The starting design was a 77-residue helical minibinder, modelled against a DUF4031 domain-containing protein with its first, third and fourth helices lying on the target. All structures and binding changes described here were computed by a prediction model, and none was measured.

Target: MTVYIDPPNWPGHGRMWSHLVSDVSYDELHAFAEESGVPRRAFERDHYDIPSHRYADLVAAGAVEVGSREVVRLLHAAGLRRRKGGGRGQGQEAASSSSSPRRL

Starting binder: SAREARENRQMRMLYRMLARAADGGPKAIRKLRKQFRALKSMASPEFAWILDDYFDDFLRRYARRFDPGYWRNYANQ

Predicted complex (target, then binder):
């Protein structure tokens, strides 16, 4: 089980936030969050929003520190985030080069 | 590398743009979108995709329906 966290550089609601993600599954991420006292309501699509004062606690609990660029790459490589923002009504699903390996 | 340094600068520019807009209303978001388009035009296509992801993440957080009391309580724990 590996979950990742980026530095708390992301603004919102008067605060700064990190993203907590898994490169394996949402279930792994939910289990880590529950064990760490992060409420499920902080989950958005594919990550948890972590307030800056909880960052060190989650690193101590085993979250691996990564840069924000790596968070996006990890989510994409694991098949946990769709590239084009995932909104409905986006016209084209793109290129054939986006084929992921089948579920192994 | 020069590419990584440029990308780091672009990420920092994004953080600052988002921070300026985070407490604003619709007018601030419209200005932010213009600024973001300019930033993205300067990035490689592969890196522009990452910028798009974080911009969308910001907009989702900005629009999210958590009540303000929840966020204050959560963020103060």
């Amino acid at each position: 089980m590996t979950v990742y966290i980026d530095p708390p550089n992301w603004p919102g609601h008067g605060r700064m936030w990190s993203h907590l993600v898994s490169d394996v599954s949402y279930d792994e991420l939910h289990a880590f969050a529950e064990e760490s006292g992060v409420p499920r309501r902080a989950f958005e699509r594919d990550h948890y929003d972590i307030p800056s004062h909880r960052y060190a606690d989650l690193v101590a609990a085993g979250a691996v520190e990564v840069g924000s660029r790596e968070v996006v790459r990890l989510l994409h490589a694991a098949g946990l985030r769709r590239r084009k923002g995932g909104g409905r009504g986006q016209g084209q699903e793109a290129a054939s080069s986006s084929s992921s390996p089948r579920r192994l | 590398s020069a590419r990584e340094a440029r990308e780091n600068r672009q990420m920092r520019m994004l953080y600052r743009m988002l921070a300026r807009a985070a407490d604003g209303g619709p007018k601030a978001i419209r200005k932010l979108r213009k600024q973001f388009r300019a930033l993205k035009s300067m990035a490689s296509p592969e890196f522009a995709w990452i910028l798009d992801d974080y911009f969308d993440d910001f907009l989702r957080r900005y629009a999210r329906r958590f009540d303000p009391g929840y966020w204050r309580n959560y963020a103060n724990q």

The binder's first helix laid Leu14, Tyr15 and Leu18 over the target's Trp10 and Pro11. Its third helix covered the target's Arg69 and Val72, set Tyr54 between the target's Trp10 and His19, and offered arginines to the target's Glu44 and Asp49. The fourth added aromatic rings around the target's Trp17 and Arg41. Each step made one or more swaps in the template, meaning the best design so far.

The first step was F66I/Y70P. The binder's Phe66 sat in a loop with no lasting contact, while Tyr70, in the fourth helix, rested on the target's Arg41. With these swaps, predicted affinity stayed about where it was. Ile66 reached the target's His13, whereas Pro70 only grazed Arg41. Gains and losses may have cancelled, and the template was unchanged.

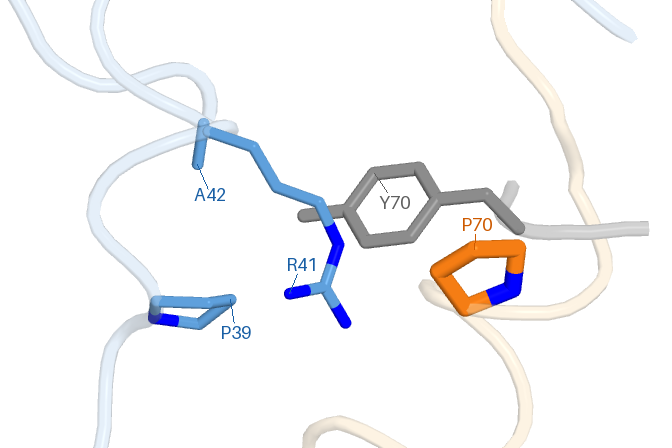
Y70P near the target's Pro39, Arg41 and Ala42, with the old side chain in gray, the new one in orange and target residues in blue. The close-ups each come from a single predicted structure, whose polar contacts are dashed; the discussion ignores those that don't recur across predictions.

Next came F47M, in the third helix, where the binder's Phe47 lay against the target's Arg69. Predicted binding under this swap was greatly improved, and the variant became the template. Met47 still lay against Arg69, and the neighbouring binder residue Glu46 gained a salt bridge to the target's Arg73, which lost its contact with the binder's Ile50. A flexible methionine may fit along an arginine's carbon chain more easily than a rigid ring does, letting this end of the helix settle.

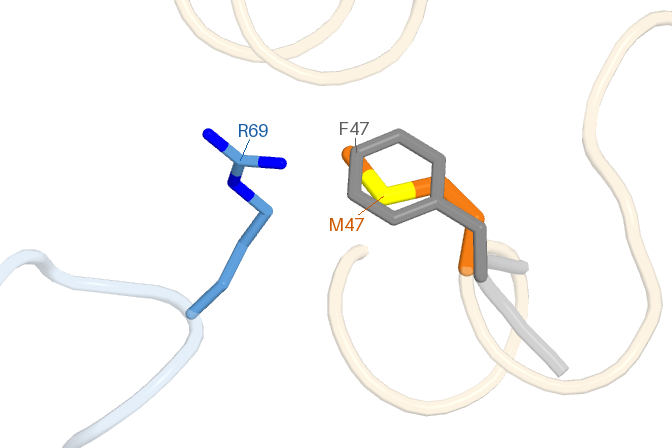
F47M beside the target's Arg69.

L14E/L18F changed two first-helix leucines that both touched the target's Trp10, with Leu18 also reaching Pro11. The modelled interaction suffered badly. The binder could no longer be placed with confidence, so there were no new contacts to read. A charge against the tryptophan ring, an oversized phenylalanine, or both could have spoiled this hydrophobic patch.

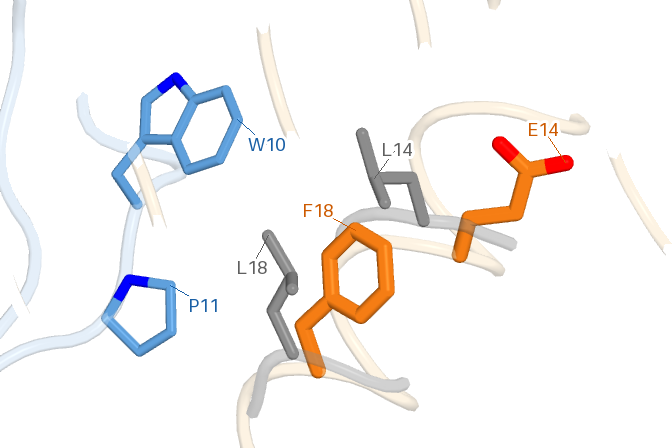
L14E/L18F with the target's Trp10 and Pro11.

On the same helix, Y15D replaced a tyrosine that leaned on the target's Asn9 and Trp10. The model suggested that this strongly hindered recognition. Asp15 merely brushed Asn9, and the binder's Met11 and Leu14 also came away from Trp10. A short, charged side chain probably made a poor cover for the ring and unsettled the packing around it.

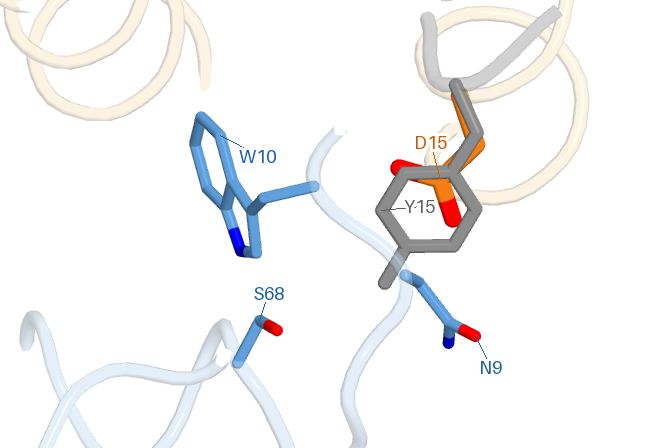
Y15D among the target's Asn9, Trp10 and Ser68.

N76K, near the end of the fourth helix, exchanged an asparagine that hydrogen-bonded to the target's Arg15. The binder's predicted hold came out neither tighter nor looser. Lys76 found no stable partner, which suggested that the hydrogen bond had contributed little. The template kept its asparagine.

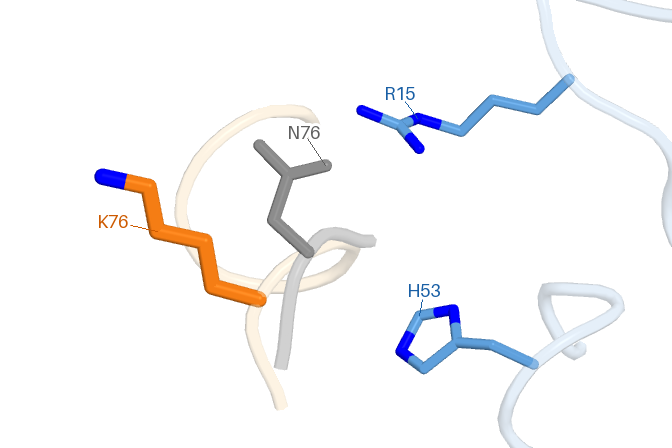
N76K with the target's Arg15 and His53.

Y54K/Y70F altered two binder tyrosines. Tyr54 nestled among the target's Trp10, His19, Ser68 and Val72 and hydrogen-bonded to the Ser68 backbone. Tyr70 by now touched the target's Pro39 and Arg41 and bonded to the backbone of Ala42. In the prediction, this variant looked like a far worse binder than the template.

Lys54 formed a salt bridge with the target's Asp6 but gave up His19 and the backbone bond, while Phe70 kept its packing without its hydrogen bond. Since position 70 had tolerated proline earlier, the loss of Tyr54 was the likelier cause, though this step did not isolate it.

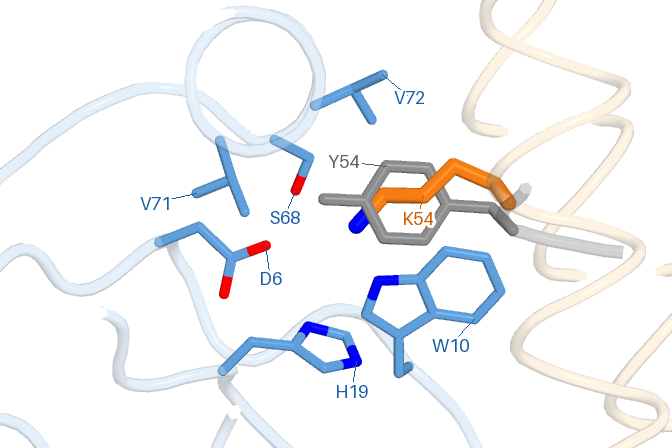
Y54K surrounded by the target's Asp6, Trp10, His19, Ser68 and Val72.

A19E/Y54D paired a different replacement for that same Tyr54 with a swap at the binder's Ala19, which just skimmed the target's Pro11. With this pair, computed affinity fell steeply. Neither new acid held a contact, and the binder shifted, breaking the links from its Glu7 and Asn8 to the target's Arg69. Aspartate probably could not fill the space left by an aromatic ring, although Glu19 may have shared the blame.

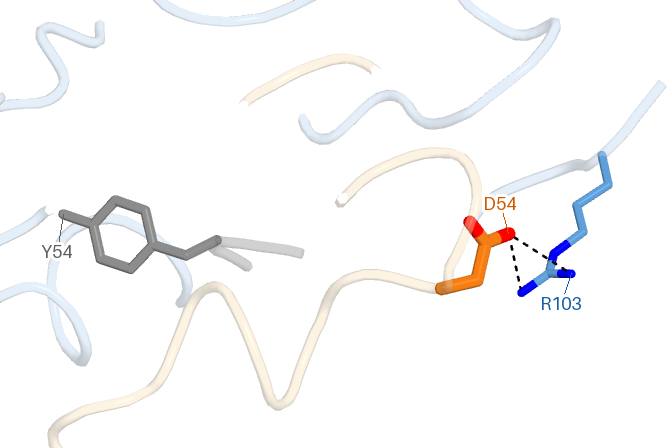
Y54D, with the old binder laid onto the new pose and the target's Arg103 drawn.

R60P/R61M replaced adjacent arginines in the third helix. Arg60 paired with the target's Glu44 and lay against Arg45. Arg61 paired with the target's Asp49, touched Gly12, His13 and Trp17, and bonded to His13 through its own backbone. Modelled binding under these swaps was severely impaired.

Pro60 made no lasting contact, Met61 kept His13 and Trp17 but had no charge to offer Asp49, and the binder moved on the target. The missing salt bridges were a plausible cause, as was proline's tendency to break a helix.

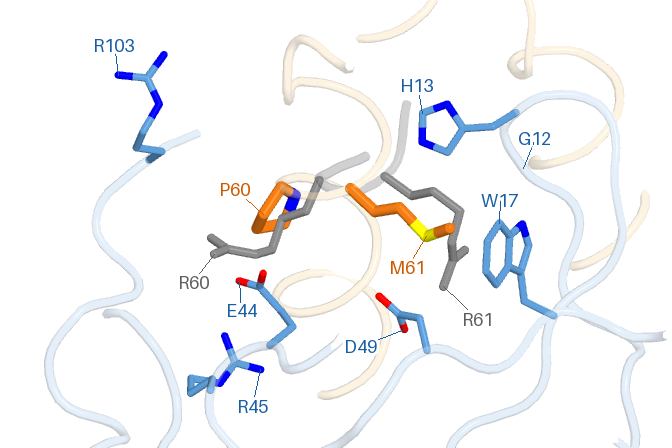
R60P/R61M with the target's Gly12, His13, Trp17, Glu44, Arg45 and Asp49.

One position along the binder, Y62H changed a tyrosine that had no regular contact with the target. The predicted interaction benefited, and His62 joined Met47 in the template. The histidine itself only grazed the target's His13, but contacts appeared nearby: the binder's Arg64 bonded to the backbone of the target's Arg41, and its Tyr70 and Trp71 reached the target's Ala42 and Arg15, respectively. The effect was probably indirect, with a smaller ring allowing the following loop and helix to sit more snugly.

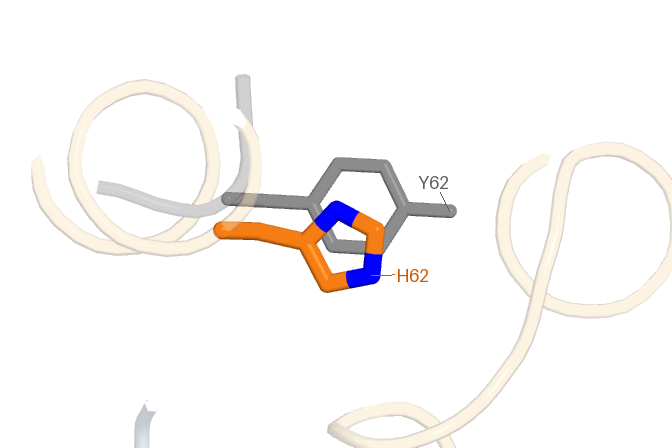
Y62H, with no target residue near enough to be drawn.

R61T acted on the binder's Arg61 alone, which in this template touched the target's Gly12 and Trp17, hydrogen-bonded to His13 and His19, and paired with Asp49. According to the model, the swap greatly hindered recognition. Thr61 retained only the bond from its backbone to His13, and the binder's Phe58 lost the target's Pro11. Together with the methionine variant, this suggested that the site needed both the reach and the positive charge of arginine.

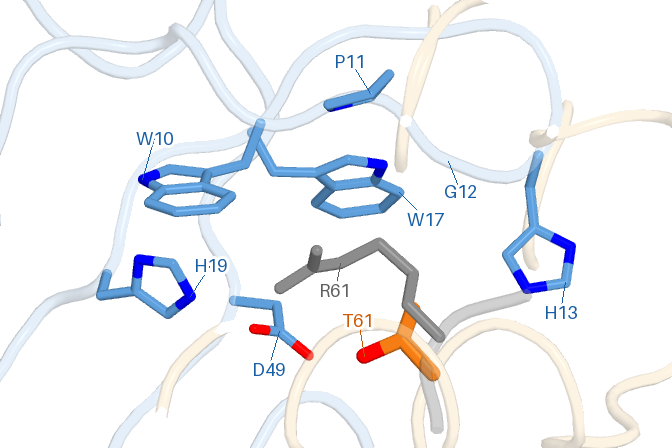
R61T with the target's Gly12, His13, Trp17, His19 and Asp49.

Y15F removed just the hydroxyl from the binder's Tyr15, which still rested on the target's Asn9 and Trp10. The computed hold on the target became much looser. Phe15 touched the same residues, so the local contacts did not explain the drop, although farther away the binder's Asp57 lost its hydrogen bond and packing with the target's His19. One possibility was that position 15 preferred a polar tip, provided it was not a short, charged one like aspartate's.

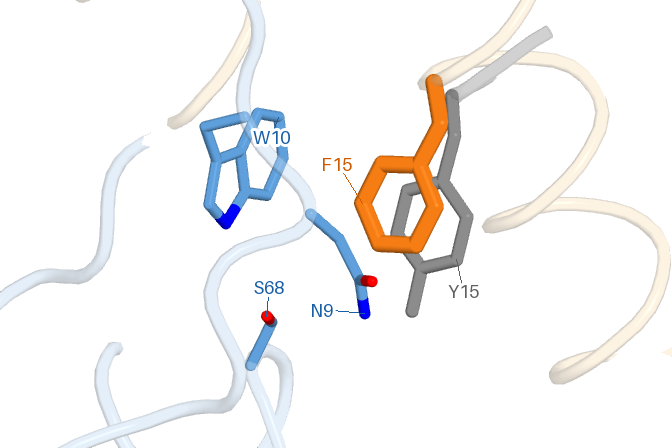
Y15F beside the target's Asn9, Trp10 and Ser68.

R64Y lay in the loop after the third helix, where the binder's Arg64 formed a salt bridge with the target's Asp49 and hydrogen bonds with His13 and the Arg41 backbone. The variant looked like a worse binder than the template in the model. Tyr64 leaned on His13 but made none of those polar links, and the binder's Tyr70 and Trp71 let go of the target's Ala42 and Arg15. Fresh packing elsewhere apparently could not make up for an arginine facing an acidic patch.

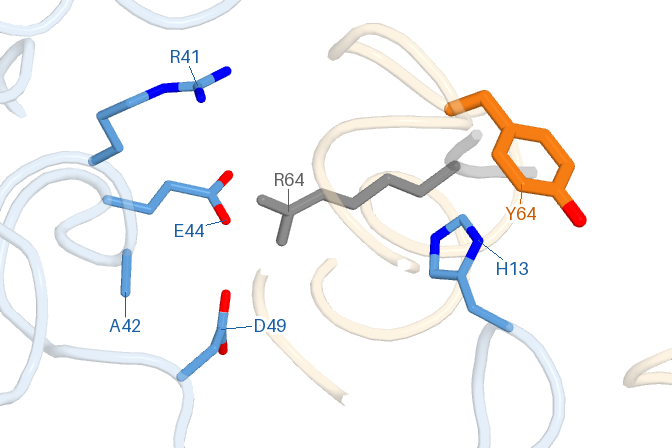
R64Y among the target's His13, Arg41, Ala42, Glu44 and Asp49.

Y15Q/D53V combined swaps on two helices. The binder's Tyr15 lay on the target's Asn9 and Trp10, and its Asp53 touched the target's Val72 and made a salt bridge with Arg81. With these swaps, predicted affinity rose, and both entered the template.

Gln15 stayed on Trp10, while Val53 packed against Val72 and Arg81 without the salt bridge. Valine may have suited the nonpolar surface there better than an acid did. Glutamine, neutral and polar at its tip like tyrosine, may have supplied what aspartate and phenylalanine lacked. Because the swaps came together, neither could be given the credit.

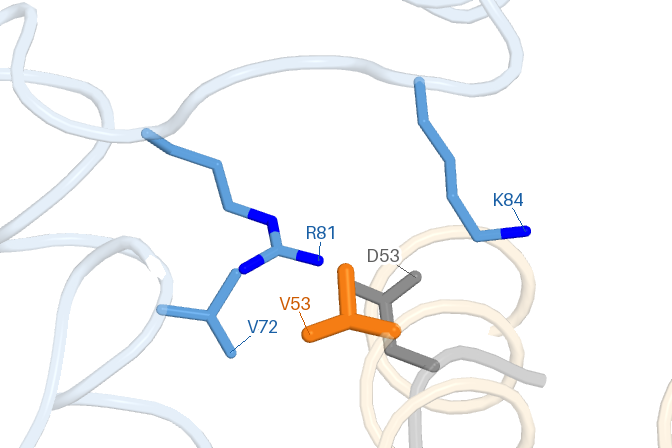
D53V with the target's Val72, Arg81 and Lys84.

E46S/G69E replaced the binder's Glu46, which paired with the target's Arg73, and Gly69, a fourth-helix residue with no settled partner. Computed binding under this pair was roughly preserved. Ser46 lost touch with the target, and Glu69 only brushed the target's Arg41. The salt bridge therefore seemed dispensable, and so was unlikely to account alone for the earlier gain from F47M. Neither swap was kept.

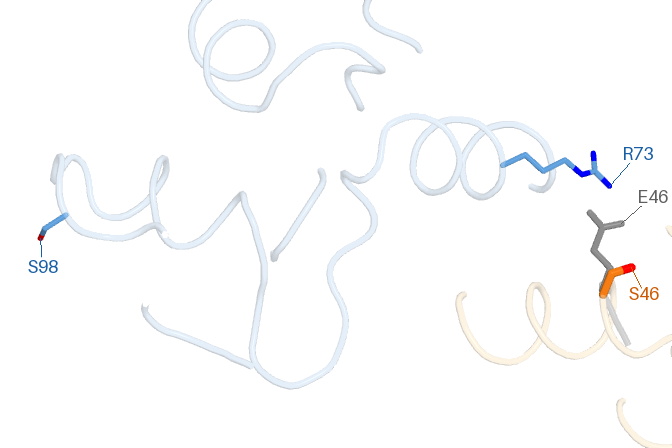
E46S near the target's Arg73 and Ser98.

E46D shortened that same binder glutamate, the partner of the target's Arg73, while keeping its charge. The modelled interaction was essentially unaffected. Asp46 formed a salt bridge with the target's Arg83 instead, apparently an even trade, and Glu46 remained in the template.

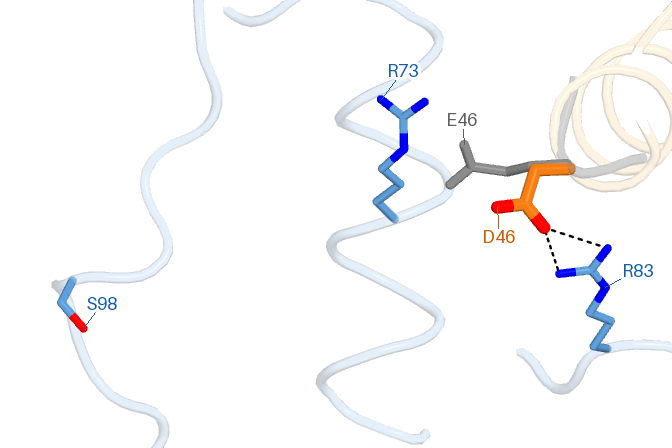
E46D with the target's Arg73, Arg83 and Ser98.

A19L/D57H enlarged two binder residues. Ala19 lay at the fringe of the target's Pro11, and Asp57 touched and hydrogen-bonded to the target's His19 while sitting near the like charge of Asp49. The expected hold on the target was neither tighter nor looser. Leu19 settled onto Pro11, and His57 lay against the target's His19 and His47 without the hydrogen bond. Added packing and relief from charge repulsion may have balanced the lost bond. The template stayed as it was.

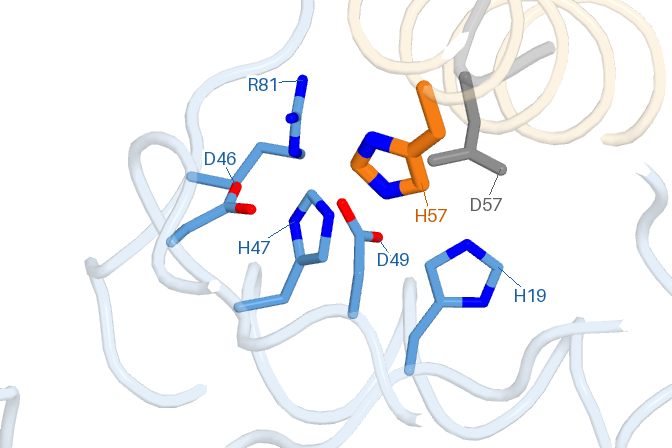
D57H among the target's His19, Asp46, His47, Asp49 and Arg81.

The best design of the series carried Y15Q/F47M/D53V/Y62H. It was predicted to bind far better than the starting design, with a confidently modelled interface.

Final binder: SAREARENRQMRMLQRMLARAADGGPKAIRKLRKQFRALKSMASPEMAWILDVYFDDFLRRHARRFDPGYWRNYANQ

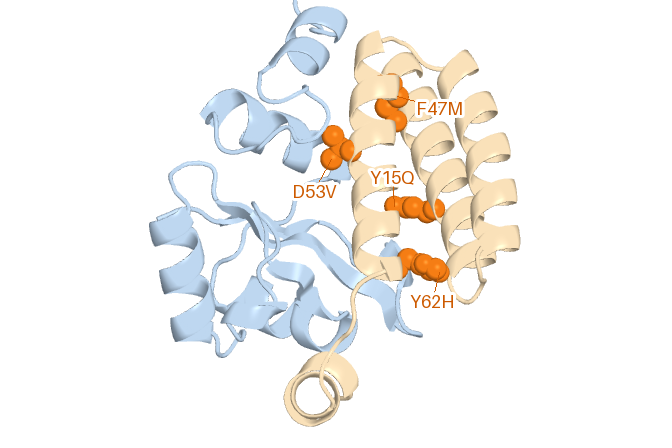
The whole final complex, with the target in pale blue, the binder in pale orange and the side chains that differ from the start as orange spheres.

Against this target, the predictions favored hydrophobic cover for its Trp10 and Pro11, supplied by the binder's Leu14 and Leu18, and a tyrosine at binder position 54 that could both pack and hydrogen-bond. Every variant that put a charge at 14 or 54 fared much worse, though each carried a second swap. They also favored arginines at binder positions 61 and 64, facing the target's Asp49, and a flexible methionine at 47 against the target's Arg69.

Around those anchors, the model preferred histidine to tyrosine at binder position 62, and a neutral, polar glutamine at 15 together with valine at 53. Binder positions 46 and 76 were forgiving. The predictions argued against aspartate or phenylalanine at 15, against giving up the arginine at 61 or 64, and, less certainly, against a proline within the third helix.